# Swapping residues in a nanobody against an archaeal kinase

The target is a non-specific serine/threonine protein kinase from Candidatus Hadarchaeia.

Target sequence: MAQEKGTVGVKVSEDFQEFLRKGEGWKYERLEKDSEMRKVVERVFDASTLLTLYHLINRGTLDRFGGAVSTGKEAHVFRALNPEGEYVAVKIYRVATSDFKNMYRYLVVDPRFRGIHRDRRQVVYAWASREYKNLQRAGEAGVSSPRAIDYEKNVLVMEFMGEEGLPYPRMKDSPPADPERVFRKLLKEVKLLYREAKLVHADLSEYNVLLSPDPILIDFSLGTDVSSPMAEEFLRRDLSNLSNFFRRQGVSVPPLAELLEEVKGEG

Starting nanobody, numbered sequentially rather than by an antibody scheme: QLQLVESGGGLVQAGGSLRLSCTASGSILYMGWFRQGPGKEREFVAVIDWSDGSTYYVDSVKGRFTISRDNAKNTLYLQMNSLKSEDTAVYYCAAFGVSDNFLHFYWGKGTRVTVSS

This is the structural model for those sequences.
Amino acid sequence: MAQEKGTVGVKVSEDFQEFLRKGEGWKYERLEKDSEMRKVVERVFDASTLLTLYHLINRGTLDRFGGAVSTGKEAHVFRALNPEGEYVAVKIYRVATSDFKNMYRYLVVDPRFRGIHRDRRQVVYAWASREYKNLQRAGEAGVSSPRAIDYEKNVLVMEFMGEEGLPYPRMKDSPPADPERVFRKLLKEVKLLYREAKLVHADLSEYNVLLSPDPILIDFSLGTDVSSPMAEEFLRRDLSNLSNFFRRQGVSVPPLAELLEEVKGEG
Amino acid sequence: QLQLVESGGGLVQAGGSLRLSCTASGSILYMGWFRQGPGKEREFVAVIDWSDGSTYYVDSVKGRFTISRDNAKNTLYLQMNSLKSEDTAVYYCAAFGVSDNFLHFYWGKGTRVTVSS
């Protein structure tokens, strides 16, 4: 998830600002002014997070921050610029307010994270680390997803999925014009993720797909190794969520058993 | 845009005190102090939330250093008491502020503090 410096060919319409506000809340439209930006940052950043951002800036990962493009209970996503003036997305996990007990439950079913301590900070830091590692695997497998750039503690830096500082819309908010084509492409992405990246997304739905207009998978925080005893249950849930959405879009979606064989089968 | 001007560094005996100042121009969200000792990486010392005055310190200076602000003068202070030789460093004022609808991290040029044993 972006915004750019200088001469801008992109005009942000009131309709587009309203679109962004519907999905992720009030902050994005009001971040056009310095005073509104200050209010959002004051609610999210603490000293520990500022120190983490300092480290990322000092090593050349970041330069400066734009407004929030997504807000939630566990994390906020900000658009930002690197030293070359290119947009990046910065996801900041909230340590104090996150549901770390539920986060812990999802972490320990993944063999990669069985040894973590049930401590709020360590769980949140492992969660950010897991998303970073999942994005790396997805990218190496050729999945359409944000490139992992860097992370430290509760801060993840990744590719901004958008144009000229404006994020691509979520599939939930801007349903595809050709839903059958998008369904087939998404099924291919899930197949690559499972077979090549050895991951199940575990939180896949129309809320976690962006359209450019091709589908882009986002929010890999629950992504789980296929060797997990929970992997099949998570994959069934992912495919069921997509099936329900695309049936509402008029697509003739095969039964779940056929989708599972398509994703997991011989290849 | 946002400019930081530090002062107050100098030579002081161990156990002594020193007060650093940093005057800022522009819009500020957080200000703080970092330091870089000889042959070491720059490290965090203290930060203050400009709006509510909340403060945060690295453990090695807690109880000895006090960060404060004067909003009317847009000035940050660091009162350093019970100084030790390991506090010898170039001290940098830092600000996290807003310019052109972006958040920036700004640095001063630094002021040298030398603590003699």

All structures and binding outcomes here come from computational prediction, not from measurement.

1. Problem: The binder's Leu103 rests against the target's Met37, Val41 and Phe65, and shares a backbone hydrogen bond with Phe65. Could L103D give the binder a tighter hold? Solution: No, the predicted hold is far looser, and the starting design remains the running best. No reliable pose emerges, but a likely cause is the cost of burying a negative charge among hydrophobic side chains.

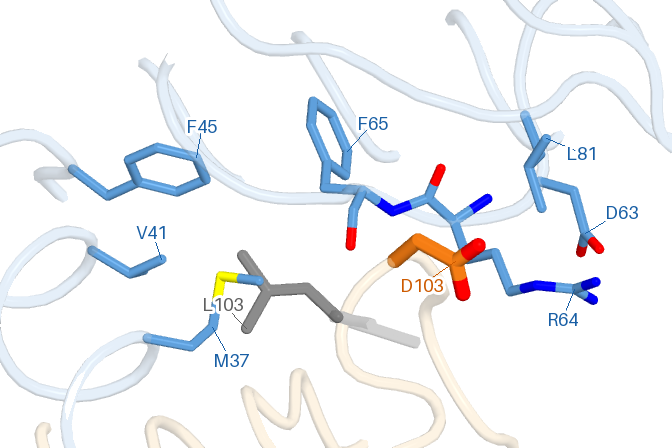
L103D laid onto the earlier design's pose, with the old side chain in gray, the new one in orange, and target residues including Met37, Val41 and Phe65 in blue. Here and below, any dashes link polar atoms that lie close in one sampled model; the discussion ignores those that don't recur across predictions.

2. Problem: The binder's Val98 touches Asp34 on a target helix. Can the V98I variant out-bind the running best? Solution: Yes, it is predicted to, and it becomes the running best. Ile98 keeps the contact with Asp34 and also reaches the target's Met37 and Arg38. Its extra carbon probably fills space along the helix that valine leaves open.

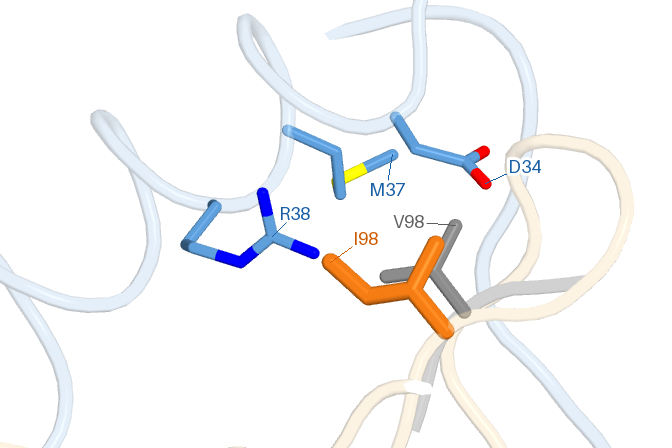
V98I beside the target's Asp34, Met37 and Arg38.

3. Problem: The binder's Asp49 has no consistent contact with the target. If we introduce D49R, should we expect an improvement? Solution: No, expect a decline, so Asp49 stays. Arg49 forms a hydrogen bond to the backbone of the target's Glu42, and the binder's Leu29 now leans on Glu42 too. These added contacts do not explain the decline.

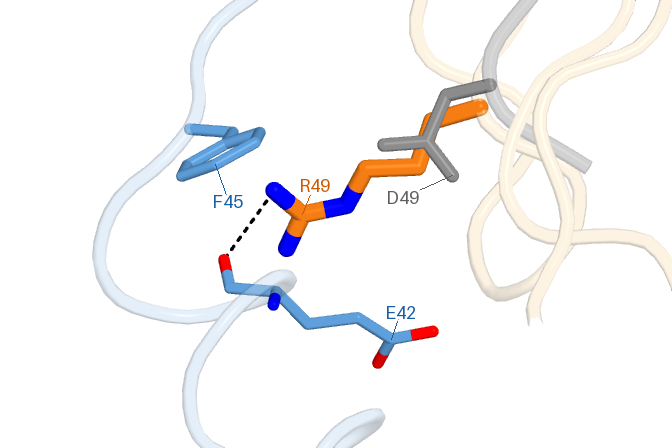
D49R with the target's Glu42 and Phe45.

4. Problem: The binder's Asn101 skims the target around Glu32 to Asp34, Met37 and Phe65 to Gly67. Does the N101Y variant gain or lose affinity compared with the running best? Solution: It loses predicted affinity and is set aside. Tyr101 makes a backbone hydrogen bond to the target's Asp34. The rigid ring may fit this spot awkwardly, though the contacts offer no clear cause.

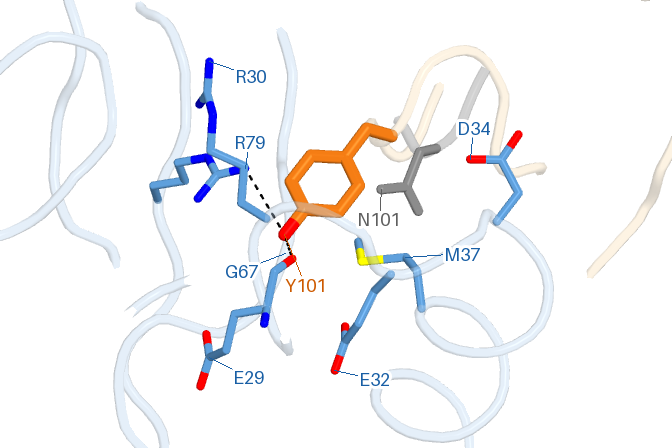
N101Y among target residues including Glu32, Asp34 and Met37.

5. Problem: The binder's Leu29 sits against the target's Arg38 and Val41, its Ile98 against Asp34, Met37 and Arg38, and its Phe105 against Leu50, Leu53, Tyr54 and Ile57. What does L29N/I98L/F105W do to the strength of the complex? Solution: It greatly weakens the modelled complex, and none of the swaps is kept. Asn29 only grazes the target's Glu42, Leu98 has no lasting contact, and Trp105 retains just Tyr54. The binder's Leu103 also loses its packing against Phe65. Hydrophobic fit seems to suffer in several places, and no single swap can be blamed.

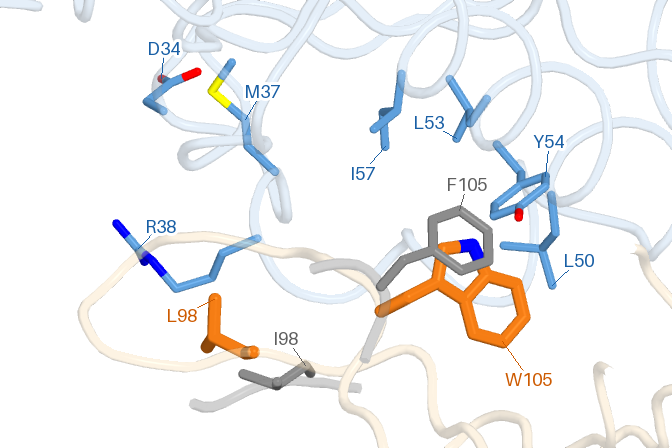
F105W and I98L with target residues including Met37, Arg38, Leu50 and Tyr54.

6. Problem: The binder's Phe96 nestles against the target's Phe45 and Leu50. Could F96Y tighten the hold? Solution: No, the computed hold is much looser, so Phe96 stays. The variant cannot be placed on the target with confidence. Tyrosine adds only a hydroxyl, which suggests that this greasy patch lacks either the room or a hydrogen-bond partner for it.

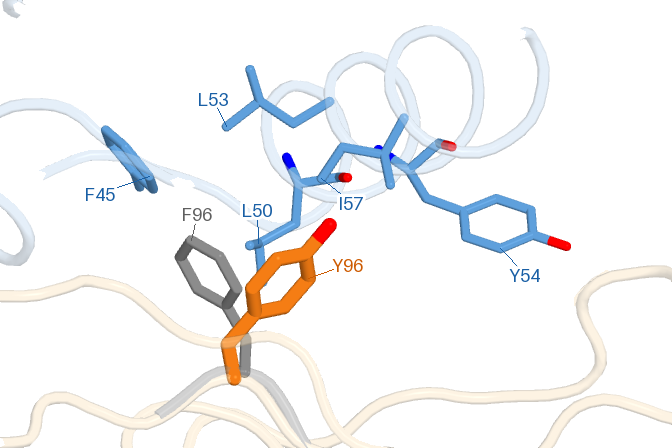
F96Y laid onto the earlier design's pose, near the target's Phe45, Leu50 and Tyr54.

7. Problem: The binder's Phe105 lies along a target helix, touching Leu50, Leu53, Tyr54 and Ile57. Can the F105Y variant out-bind the running best? Solution: No, it is predicted to fall far short and is dropped. There is no dependable pose to inspect. Plausibly, the new hydroxyl would have to shed water against a largely nonpolar surface and get little in return.

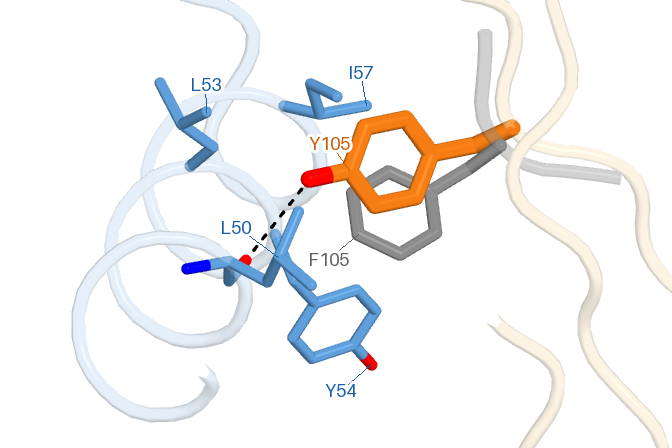
F105Y with the target's Leu50, Leu53, Tyr54 and Ile57.

8. Problem: The binder's Asn101 makes only glancing contacts, including those with the target's Asp34, Met37 and Gly67. Should we expect N101G to improve the binder? Solution: No, expect a steep decline, so Asn101 stays. Gly101 just brushes the target's Leu31, and the binder's Ser27 loses its hydrogen bond to Arg38. Glycine may make the binding loop too flexible, which would let a lightly touching position affect the wider interface.

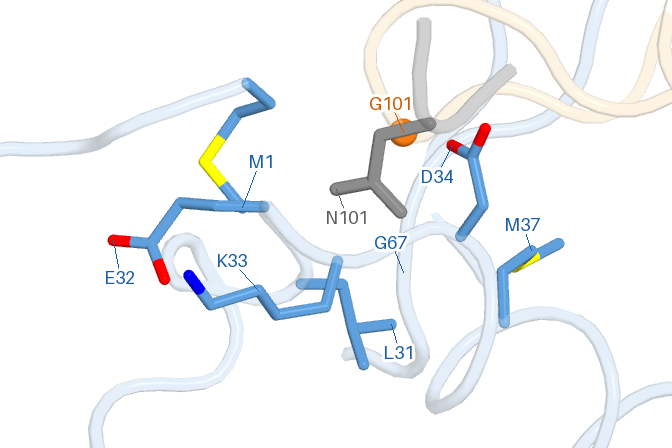
N101G with target residues including Leu31, Asp34 and Met37.

9. Problem: The binder's Ile98 meets the target's Asp34, Met37 and Arg38, its Asn101 skims the surface nearby, and its Phe105 covers Leu50, Leu53, Tyr54 and Ile57. Does I98V/N101S/F105Y gain or lose affinity? Solution: It loses a great deal of predicted affinity, and the running best stands. No trustworthy pose results. F105Y is damaging alone and I98V undoes an earlier gain, so both probably contribute, while the effect of N101S cannot be separated.

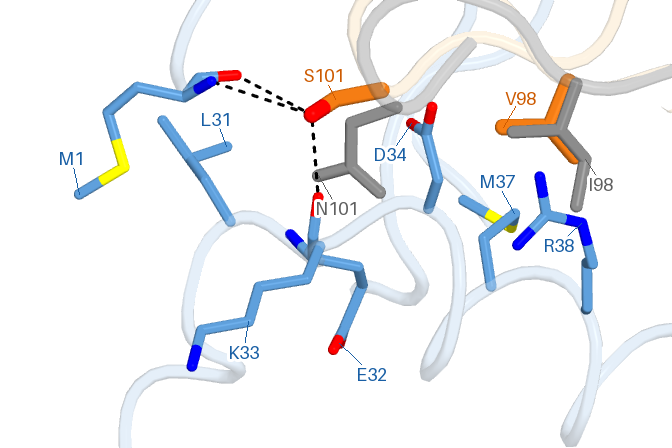
N101S and I98V near target residues including Asp34, Met37 and Arg38.

10. Problem: The binder's Phe102 lies across Arg64, Phe65 and Gly66 on a target strand. What does F102Y do to the strength of the complex? Solution: It weakens the predicted complex and is not kept. Tyr102 holds the same contacts and adds the target's Leu81, so lost packing is not an evident cause. The hydroxyl may be poorly accommodated beside that leucine.

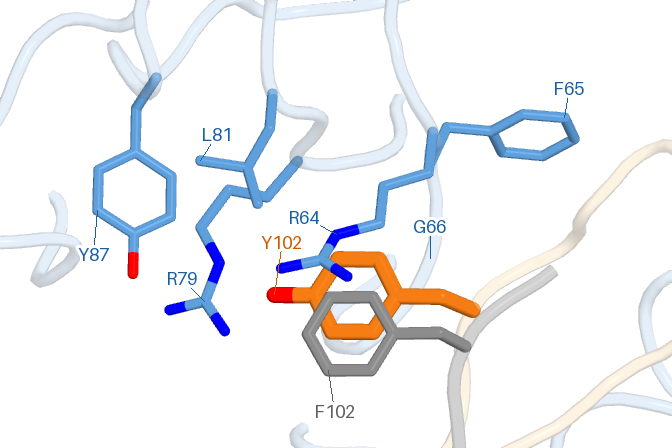
F102Y with the target's Arg64, Phe65, Gly66 and Leu81.

11. Problem: The binder's Phe102 covers the target's Arg64 to Gly66, its Leu103 touches Met37, Val41 and Phe65, and its His104 rests on Arg64. Could F102W/L103A/H104A give a tighter hold? Solution: Yes, a tighter hold is predicted, and all three swaps enter the running best. Trp102 keeps the strand contacts and extends to the target's Ala80, Leu81 and Tyr87. Ala103 gives up leucine's packing but preserves the backbone hydrogen bond with Phe65, while Ala104 still touches Arg64. The broader ring may account for the gain, perhaps helped by smaller neighbours, but no variant isolates its contribution.

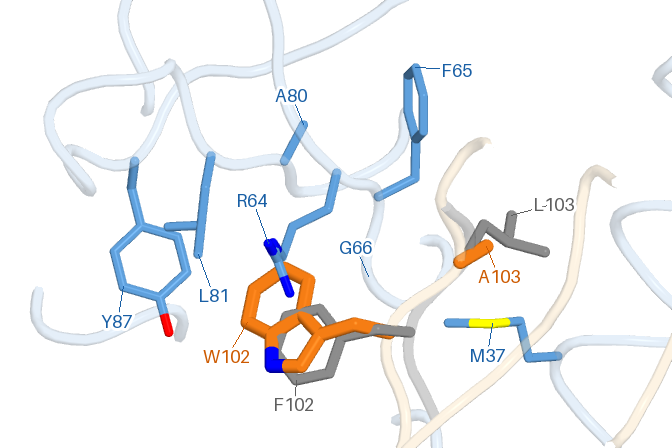
F102W and L103A with target residues including Met37, Phe65, Leu81 and Tyr87.

12. Problem: The binder's Ile28 makes a backbone hydrogen bond to the target's Arg38. Can the I28V variant out-bind the running best? Solution: No, the prediction is roughly a tie, and Ile28 stays. Val28 has no persistent target contact, which suggests that neither that bond nor isoleucine's extra carbon matters much here.

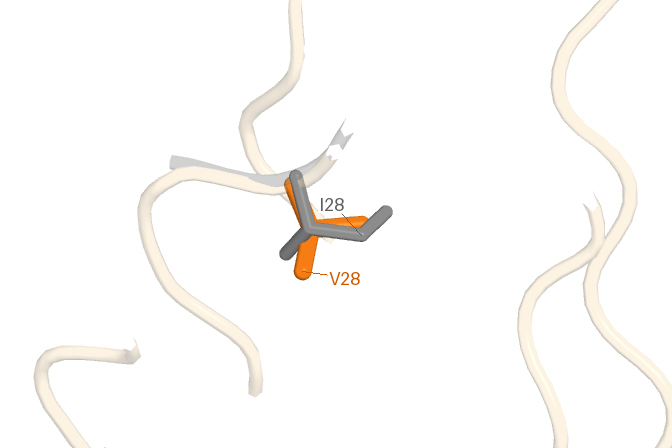
I28V, with no target residue close enough to be drawn.

13. Problem: In the current running best, the binder's Asp49 still lacks a regular partner on the target. If we introduce D49R now, should we expect an improvement? Solution: Yes, improvement is expected, and the swap is carried forward. Arg49 lightly touches the target's Glu42 and Asp46, so replacing a negative charge with a positive one may help near these acidic residues. Charge alone cannot explain it, because the same swap hurts in trial 3. The two backgrounds differ only at binder positions 102 to 104, which may alter how the nanobody sits.

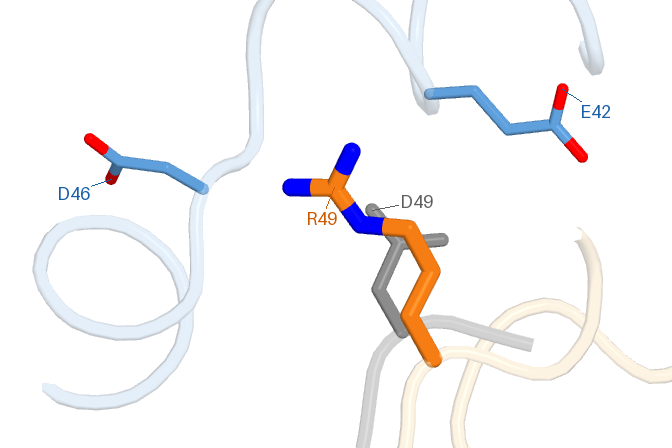
D49R with the target's Glu42 and Asp46.

14. Problem: The binder's Ser99 makes no sustained contact with the target. Does the S99R variant gain or lose affinity? Solution: Neither, as predicted affinity is about the same, and Ser99 stays. Arg99 only grazes the target's Asp34. The opposite charges probably meet too loosely to add much.

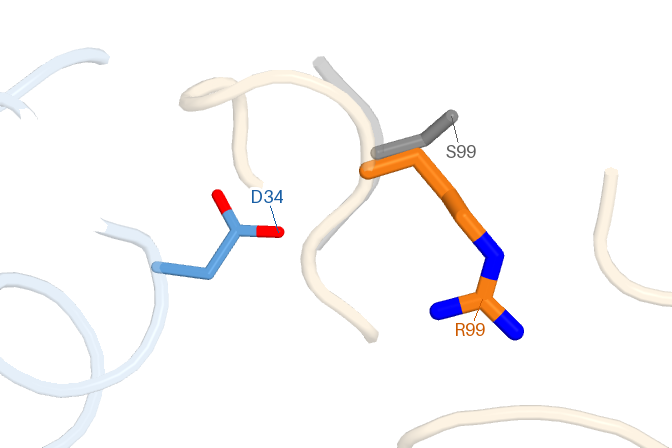
S99R beside the target's Asp34.

15. Problem: The binder's Tyr56 rests on the target's Ala47, its Asp100 has no stable contact, and its Asn101 brushes Lys33, Asp34, Met37, Phe65 and Gly66. What does Y56S/D100Q/N101R do to the strength of the complex? Solution: Nothing notable is predicted, so the running best is unchanged. Ser56 and Gln100 make faint contact with Ala47 and Asp34, respectively. Arg101 gains a backbone hydrogen bond to Asp34 but sits near the like charge of the target's Arg30. Gains and losses may cancel, or each may simply be small.

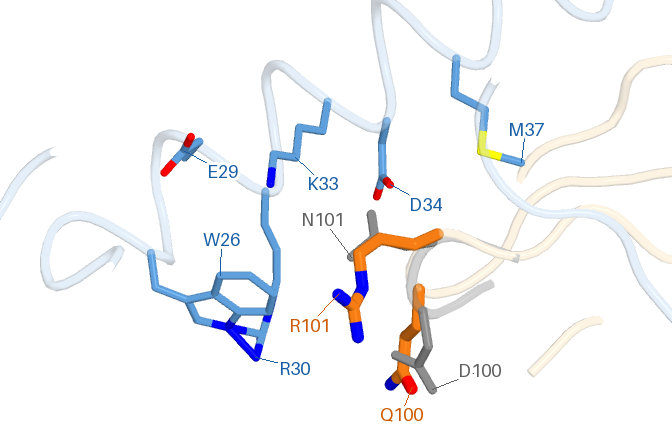
N101R and D100Q with target residues including Arg30, Lys33 and Asp34.

The overall best design comes from trial 13. It carries D49R/V98I/F102W/L103A/H104A, has a confidently modelled interface, and is predicted to be far better than the start.

Final sequence: QLQLVESGGGLVQAGGSLRLSCTASGSILYMGWFRQGPGKEREFVAVIRWSDGSTYYVDSVKGRFTISRDNAKNTLYLQMNSLKSEDTAVYYCAAFGISDNWAAFYWGKGTRVTVSS

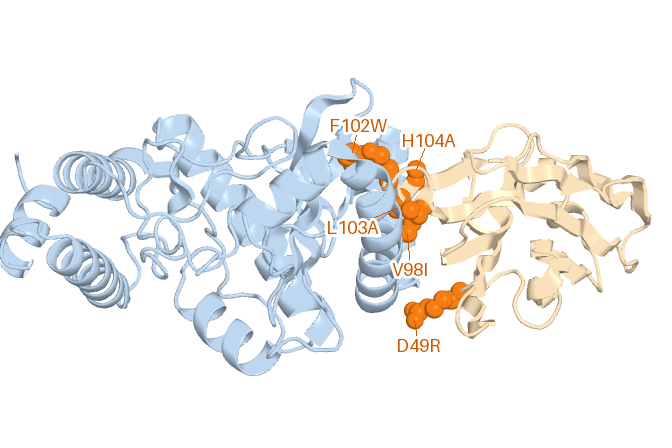
The whole final complex, with the target in pale blue, the binder in pale orange, and side chains that differ from the start as orange spheres.

For this target, the predictions favor a largely hydrophobic interface built around the nanobody's long binding loop. Binder positions 96 and 105 prefer phenylalanine to tyrosine, with Phe96 facing the target's Phe45, Leu50 and Phe65, and Phe105 facing Leu50, Tyr54 and Ile57. Isoleucine suits position 98, where it reaches more of the target helix than valine does. Along the target's strands, the favored combination is tryptophan at 102 with alanines at 103 and 104, retaining the backbone hydrogen bond to Phe65.

Around that core, the binder's Ser27 and Tyr30 form hydrogen bonds to the target's Arg38 and the Phe45 backbone, respectively. Its Leu29, Phe34, Phe44, Tyr56 and Trp107 add packing, although none of these supporting residues is tested alone. Arginine at binder position 49 is favored only once the swaps at 102 to 104 are in place, so a rejected swap can deserve another try after the interface changes.

The predictions argue against a negative charge at binder position 103, tyrosine at 96, 102 or 105, and glycine or tyrosine at 101. Extra contacts alone do not guarantee a better predicted design, and on this target's hydrophobic patches a single added hydroxyl can be costly.